# A nanobody against a bacterial PTS EIIA type-4 domain-containing protein

The starting design is a 118-residue nanobody (VHH), modelled on a bacterial PTS EIIA type-4 domain-containing protein. The structures and binding effects below may be plausible, but all are computed rather than measured.

Target: MTGIVICHKSLAFDLIETASTILGHKEDLHGFSNEKITTEEAVTQIKSLIKTIGDPENVVFMVDLQGGNCWTIAKILTRSHSGYFVLSGVNLPMIFSFLTKKNQLSALDLIHTIEKDAHRGILLEP

Starting nanobody: QVQLQESGGGLVQAGGSLRLSCAASGTTFSISHAGWYRQAPGKERELVAGISRGGSAHYADSVKSRFTISRDNAKNTVYLQMNSLKPEDTAVYYCAALFEGLKGYLYWGQGTQVTVSS

Predicted structure:
Amino acid sequence: MTGIVICHKSLAFDLIETASTILGHKEDLHGFSNEKITTEEAVTQIKSLIKTIGDPENVVFMVDLQGGNCWTIAKILTRSHSGYFVLSGVNLPMIFSFLTKKNQLSALDLIHTIEKDAHRGILLEP
Amino acid sequence: QVQLQESGGGLVQAGGSLRLSCAASGTTFSISHAGWYRQAPGKERELVAGISRGGSAHYADSVKSRFTISRDNAKNTVYLQMNSLKPEDTAVYYCAALFEGLKGYLYWGQGTQVTVSS
Repeated sequence: MTGIVICHKSLAFDLIETASTILGHKEDLHGFSNEKITTEEAVTQIKSLIKTIGDPENVVFMVDLQGGNCWTIAKILTRSHSGYFVLSGVNLPMIFSFLTKKNQLSALDLIHTIEKDAHRGILLEP
Repeated sequence: QVQLQESGGGLVQAGGSLRLSCAASGTTFSISHAGWYRQAPGKERELVAGISRGGSAHYADSVKSRFTISRDNAKNTVYLQMNSLKPEDTAVYYCAALFEGLKGYLYWGQGTQVTVSS
């Protein structure tokens, strides 16, 4: 499974760098920003990125905002490939789950697990 | 400034061989993933070969078994060995790469012309 984080500004890169610093790796995880490019240009560039990394059968797009531009970019990409998935509301628990479990789970089990772990990482305290 | 520079293109007769090189400069970060693309006149740019961080290679069907991608991490350089060249291999060849530690943008070289005569 390959993960592509798509966010506004530098958020995708900062999330990945933070997770890499804590976990010691960022295998199969890539960032992309929609800054200063059109939706069409972003789709084209992400298609080239996917081909360069080996045209993986399964990709999960982790995006900042459901219904936002990054989400739209990801949804367009999923229309052409049944092995591509979109998760919105990306957070560190989601990324930690991806990096720690991607080699232990099937693609379908992984995407459901990282969605679940993203929610589990949000706790009201005390 | 991060730059990718291709070299090794030129004119070759059909059946011949060429070796392309793509050297990264302007950065201390290593290439993570890289690919060779080509664009013939009037055609869209297409992936020819790619190589992963771990050295696993993948190829377009049209070049499989004839072309070999490789990397030298000490030199931050990627190679394309092209054997049994055909006139339909004539194109501008572009290097593309992702880098460790840089933002996840795909960086592109300027291209090198490969011309295969019959």

Numbering runs sequentially along each chain rather than following an antibody scheme, and all mutations are in the nanobody.

The nanobody sits mainly against one target helix. Framework Tyr37 hydrogen-bonds to target Thr52 and the backbone of Ser48, while framework Leu47 rests on target Lys51. CDR1 His33 touches target Ile53, and CDR2 His58 bonds to the target backbone at Lys51 and Gly54. In CDR3, Leu106 lies against target Ser48 and Thr52, while Lys103 and Tyr105 reach target Phe13 on another helix.

## 1. H33R

His33 in CDR1 rests against target Ile53. Replacing it with arginine is predicted to be strongly damaging relative to the starting design. Arg33 keeps that contact and adds a hydrogen bond to the Ile53 backbone, so the contacts do not explain the loss. Its length or charge may suit the site poorly.

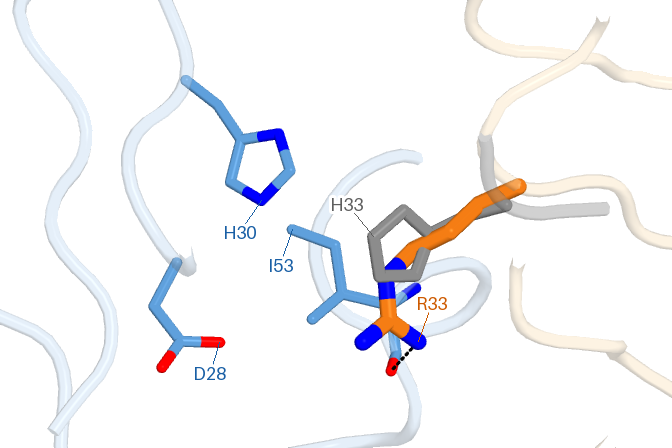
H33R beside target Asp28, His30 and Ile53, with the old side chain gray, the new one orange and target residues blue. Dashes in these pictures mark polar contacts in a single prediction; the description keeps to bonds found in a majority of the models.

## 2. H33N

The same histidine, next to target Ile53, becomes asparagine. This is predicted to be harmless, with no real gain, so the starting design stays. Asn33 still touches Ile53. Elsewhere, nanobody Arg53 reaches target Lys26, while Tyr37 and His58 each give up a backbone bond. Position 33 seems to accept a compact, neutral substitute.

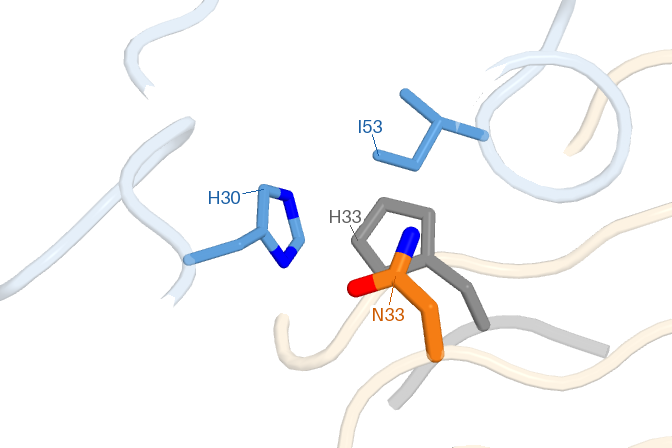
H33N with target His30 and Ile53.

## 3. H33R/H58F/A96D

His33 touches target Ile53, His58 bonds to the target backbone at Lys51 and Gly54, and CDR3 Ala96 has no consistent contact. The mutant is far inferior by the score and has no reliable placement. H33R is already costly alone, so the effects of the other two mutations are unknown.

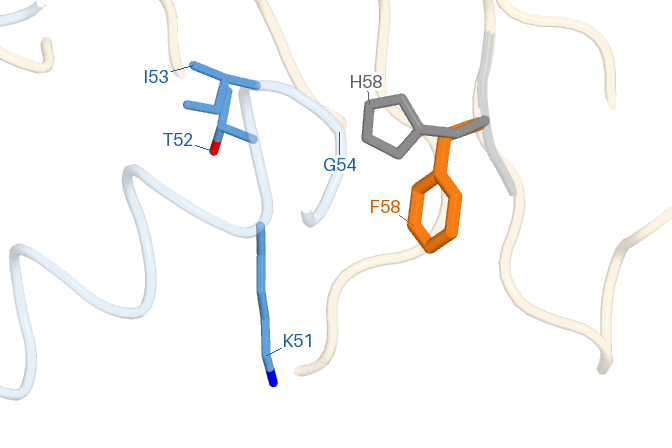
H58F, overlaid on the earlier pose, with target Lys51, Thr52, Ile53 and Gly54.

## 4. L106S

Leu106 in CDR3 covers Ser48 and Thr52 on the target helix. Serine here is predicted to destabilize the complex. It still touches Ser48 and hydrogen-bonds to Thr52, but nearby contacts rearrange, and nanobody Tyr37 and His58 lose their backbone bonds to target Ser48 and Lys51. A small polar group probably cannot replace the surface that leucine buries.

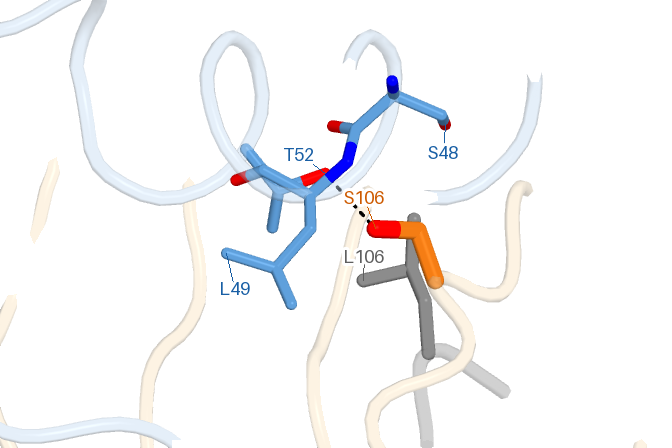
L106S with target Ser48, Leu49 and Thr52.

## 5. L102G/K103D

In CDR3, Leu102 has no lasting contact and Lys103 leans on target Phe13. The pair of mutations is predicted to be advantageous, and this becomes the best design so far.

Gly102 only grazes Phe13, while Asp103 forms a backbone-to-backbone hydrogen bond with Ser33 on a target strand. Nanobody Glu100 gains a salt bridge to target Lys26, and His33 now meets target His30. Glycine's flexibility may let the loop settle against the strand, though neither mutation is tested alone.

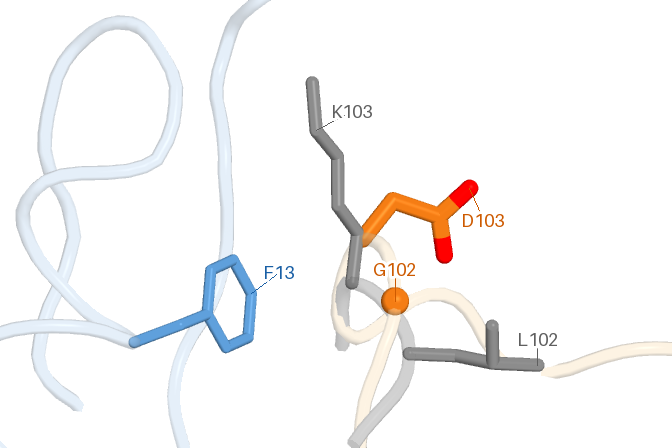
L102G/K103D near target Phe13, with the old nanobody overlaid on the new pose.

## 6. G101R

Gly101 in CDR3 makes no regular contact with the target. With arginine there, the mutant is superior by the score and is carried forward along with L102G/K103D. Arg101 only brushes target Glu17, and nanobody Arg53 comes to rest on target Lys26. These contacts explain little, but a positive charge plausibly suits a helix bearing target Asp14 and Glu17.

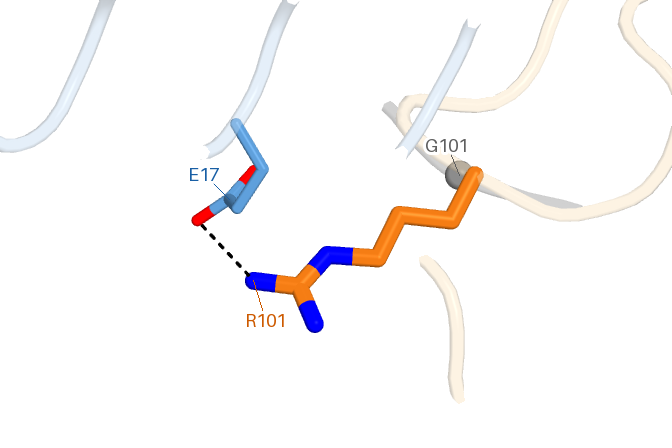
G101R with target Glu17.

## 7. Y105F

In the best design so far, CDR3 Tyr105 nestles against target Phe32, Ser33, Ile37 and Gln45 and hydrogen-bonds to the Ser33 backbone. Removing its hydroxyl is predicted to be harmful. Phe105 keeps the other contacts but loses Ser33 entirely, which suggests that the hydroxyl ties the ring to the strand.

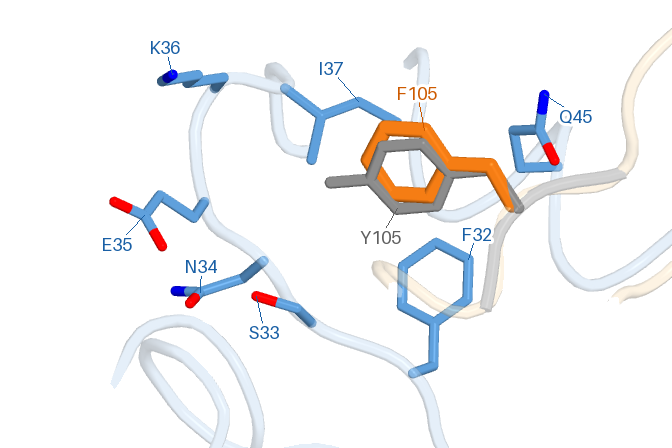
Y105F with target Phe32 through Ile37 and Gln45.

## 8. L106P

Besides covering target Ser48 and Thr52, Leu106 now hydrogen-bonds through its backbone to target Gln45. Proline is predicted to destabilize the complex severely, and no dependable pose emerges. It lacks a backbone NH and restricts the chain's shape, so it probably disrupts both the bond and the packing.

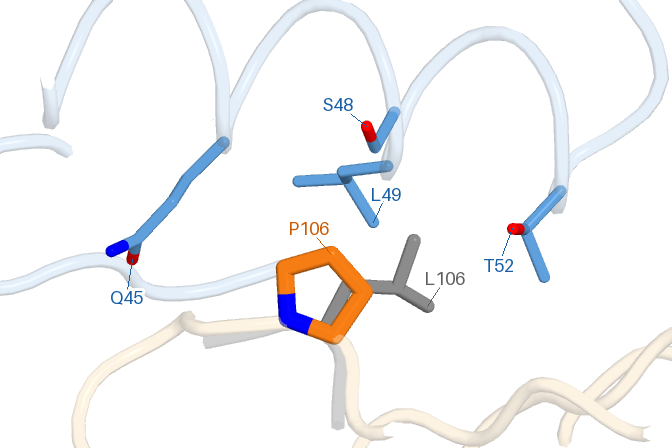
L106P with target Gln45, Ser48, Leu49 and Thr52.

## 9. F29Y/S30K/L98V

Phe29 and Ser30 in CDR1 have no steady partner, while CDR3 Leu98 touches target Leu49. Together the mutations are predicted to be helpful, and all three join the best design so far.

Tyr29 and Lys30 still make no consistent contact, and Val98 keeps the hydrophobic contact with Leu49. Nanobody Arg53 gains a hydrogen bond to the backbone of target Leu29. The benefit may come indirectly from loop shape, and it cannot be assigned to one mutation.

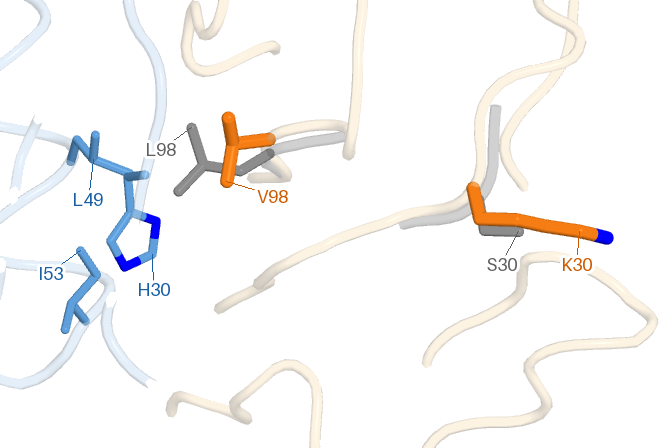
L98V and S30K with target His30, Leu49 and Ile53.

## 10. D103Y/Y105D

Asp103 and Tyr105 both bond to the backbone of target Ser33, and the tyrosine also lies on target Phe32 and Ile37. Swapping them is predicted to be highly damaging. The pose shifts, and both new residues sit against target Phe13 instead of the strand. A short, charged aspartate is probably a poor match for the largely nonpolar site that Tyr105 fills.

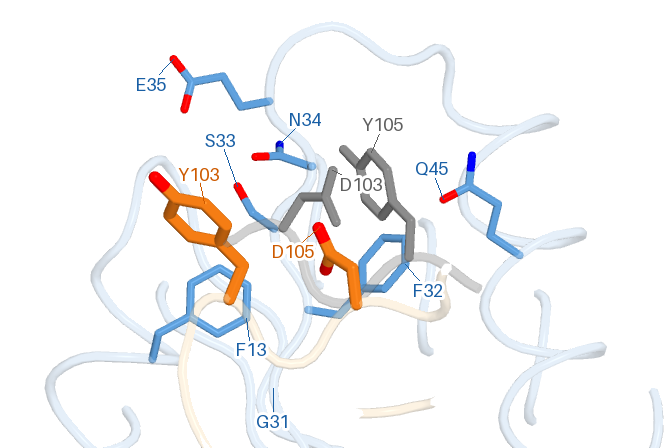
D103Y/Y105D with target Phe13, Gly31 through Glu35, and Gln45.

## 11. A34P/Y105E/L106K

CDR1 Ala34 grazes target Thr52, Tyr105 lies on the target strand, and Leu106 lies on the helix. This mutant is much inferior by the score, and its position on the target is uncertain. Charges at two packing positions are a likely cause, although proline could also distort the nanobody.

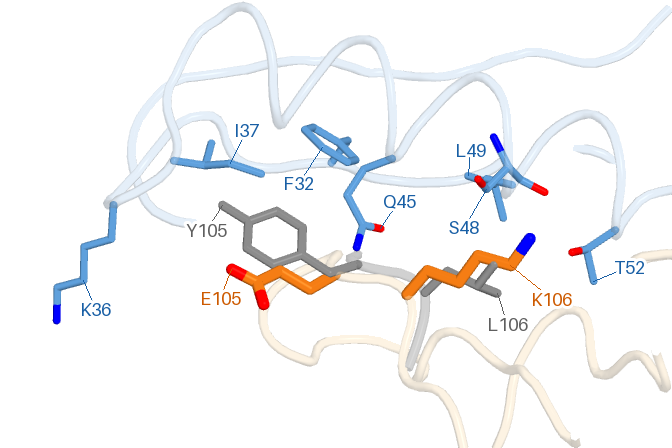
Y105E and L106K, overlaid on the earlier pose, with target Phe32, Lys36, Ile37, Gln45, Ser48, Leu49 and Thr52.

## 12. R53F/E100D/Y105F

CDR2 Arg53 bonds to the target backbone at Lys26 and Leu29, despite lying close to the lysine's like charge. Glu100 forms a salt bridge with that lysine, and Tyr105 bonds to target Ser33. The combination is predicted to be harmful.

Phe53 finds no regular partner, Asp100 only skims target Phe13 and Lys26, and Phe105 again loses Ser33. Each mutation removes a polar link, but Y105F is unfavorable even alone, so the cost of the others is unclear.

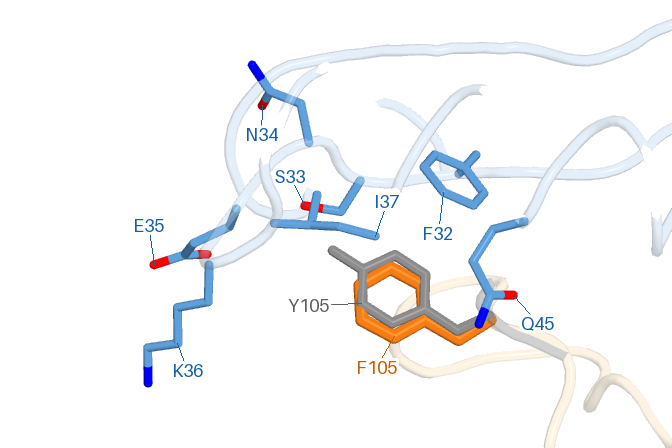
Y105F with target Phe32 through Ile37 and Gln45.

## 13. E100D/D103E/Y105H

Glu100 pairs with target Lys26, while Asp103 and Tyr105 hold the backbone of target Ser33. The mutant is inferior by the score. Glu103 and His105 both preserve the bonds to Ser33, but Asp100 loses the salt bridge, perhaps because it is too short. Nanobody Arg53 also loses its backbone bonds, and Leu106 leaves target Thr52. Holding Ser33 is apparently not enough.

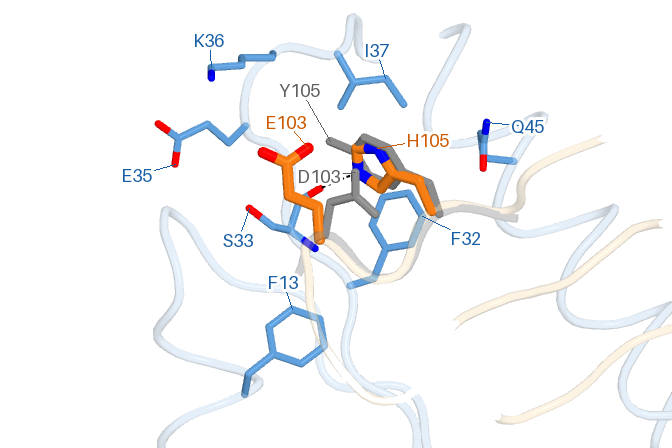
D103E and Y105H with target Phe13, Phe32, Ser33, Glu35, Lys36, Ile37 and Gln45.

## 14. G35N/L106S

Gly35 in CDR1 lightly touches target Thr52, which Leu106 also covers. The pair is predicted to be very damaging and yields no trustworthy pose. L106S alone is less costly in mutant 4, so Asn35 may add crowding, though the two mutants have different backgrounds.

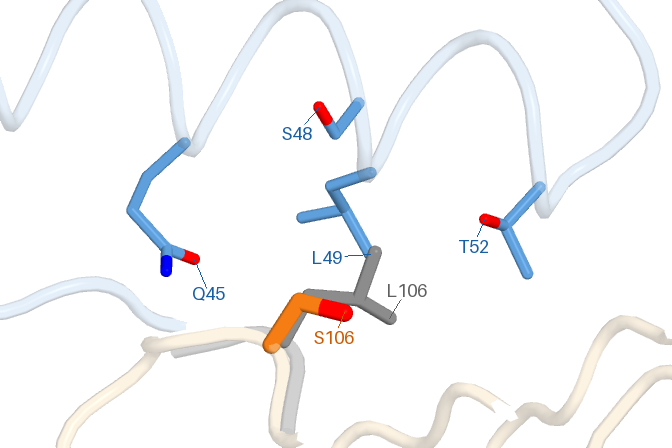
L106S, overlaid on the earlier pose, with target Gln45, Ser48, Leu49 and Thr52.

## 15. G35S/E100Q

Gly35 lies just within reach of target Thr52, and Glu100 pairs with target Lys26. These mutations are predicted to destabilize the complex greatly, leaving the pose unresolved. Neutral glutamine cannot form the salt bridge, and even serine may be too large at position 35. Either could be responsible.

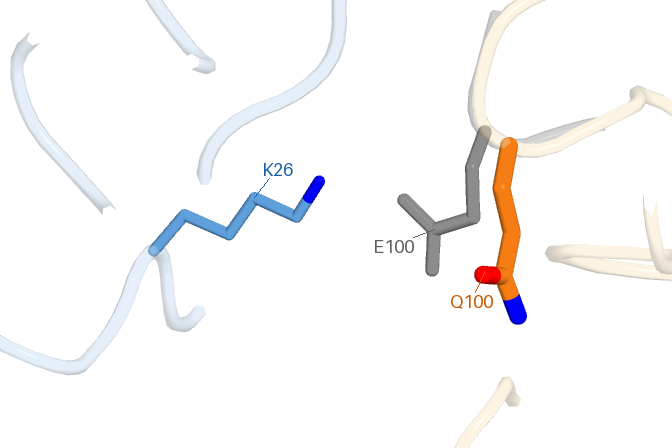
E100Q with target Lys26.

## 16. H58T

His58 in CDR2 now bonds to the target backbone at Thr52 and Gly54 and rests on Ile53 and Gly54, at the end of the helix. Threonine is predicted to be harmful. It makes no lasting contact, and nanobody Tyr37 loses its bond to the Thr52 backbone. Threonine is probably too short to reach the groups that histidine engages.

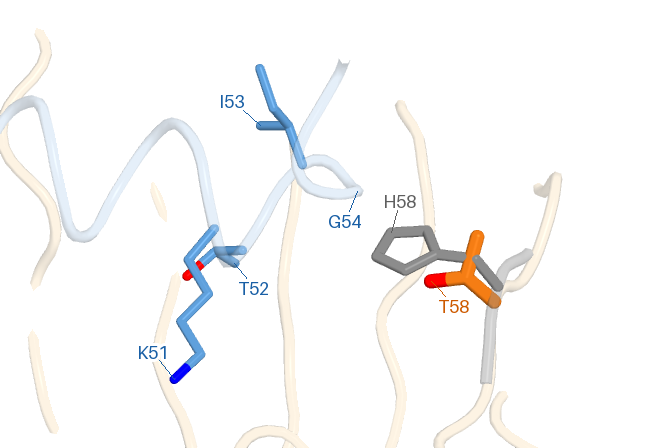
H58T with target Lys51, Thr52, Ile53 and Gly54.

## 17. R101Y/L106K

In the best design so far, Arg101 lies on target Phe13 and forms a salt bridge with target Asp14, while Leu106 sits on the Gln45–Thr52 stretch of helix. The mutant is far inferior by the score and cannot be placed with confidence. Tyrosine cannot pair charges with Asp14, and lysine brings a charge to a packing site. Both changes may contribute.

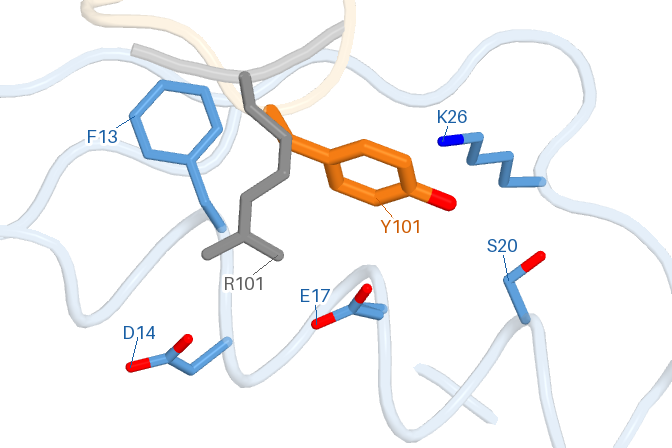
R101Y, overlaid on the earlier pose, with target Phe13, Asp14, Glu17, Ser20 and Lys26.

## 18. R53Q/Y105N

Arg53 holds the target backbone at Lys26 and Leu29, and Tyr105 fills the site around target Phe32. The pair is predicted to be severely damaging. Gln53 has no steady contact, and Asn105 only grazes Phe32. The salt bridges of nanobody Glu100 and Arg101 also disappear, suggesting that shortening these two side chains loosens the wider interface.

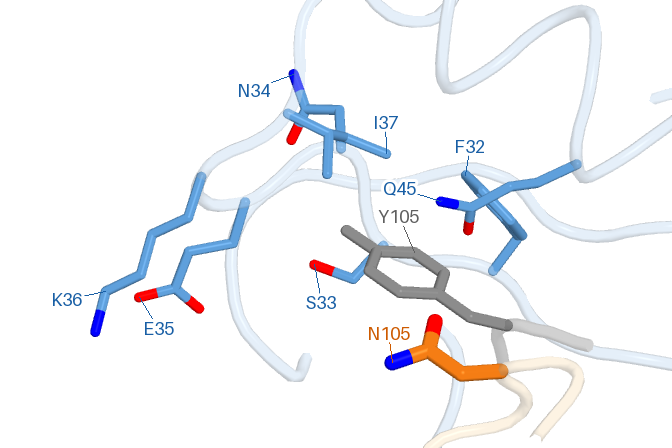
Y105N with target Phe32 through Ile37 and Gln45.

## The final design

The best design overall is mutant 9, which carries F29Y/S30K/L98V/G101R/L102G/K103D. It is far superior to the starting design by the score, and its interface is predicted with confidence.

Final nanobody: QVQLQESGGGLVQAGGSLRLSCAASGTTYKISHAGWYRQAPGKERELVAGISRGGSAHYADSVKSRFTISRDNAKNTVYLQMNSLKPEDTAVYYCAAVFERGDGYLYWGQGTQVTVSS

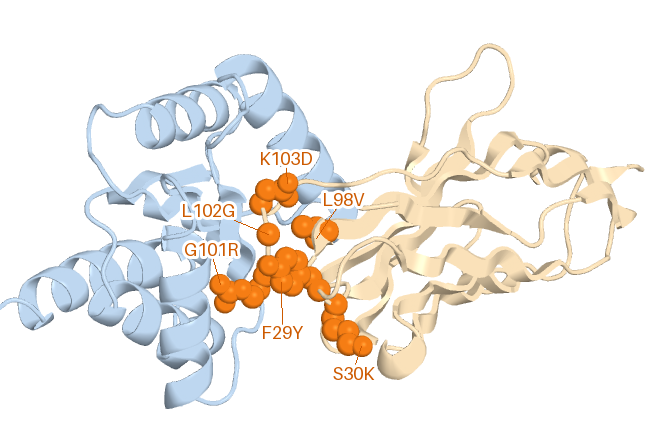
The final complex, with the target pale blue, the nanobody pale orange and the side chains that differ from the start as orange spheres.

## What the predictions favor

On the target's Gln45–Ile53 helix, the predictions favor hydrophobic leucine at nanobody position 106 and histidine at 58, which reaches the backbone at the helix end. Tyr37, Leu47 and Val98 complete this face, although their individual contributions are untested.

On the target strand, they favor tyrosine at 105, with a ring for packing and a hydroxyl for target Ser33. Position 103 bonds to Ser33 through its backbone, in a loop carrying Gly102 and Asp103.

Around these sites, they favor long charged side chains: Arg101 near target Asp14, Glu100 near target Lys26, and Arg53 along the target backbone. Only Arg101 is supported by a single mutation.

The clearest things to avoid are arginine at 33, threonine at 58, phenylalanine at 105, and serine or proline at 106. Charges at 105 or 106 and replacements for Gly35 also fare badly in the predictions, but are seen only alongside other mutations.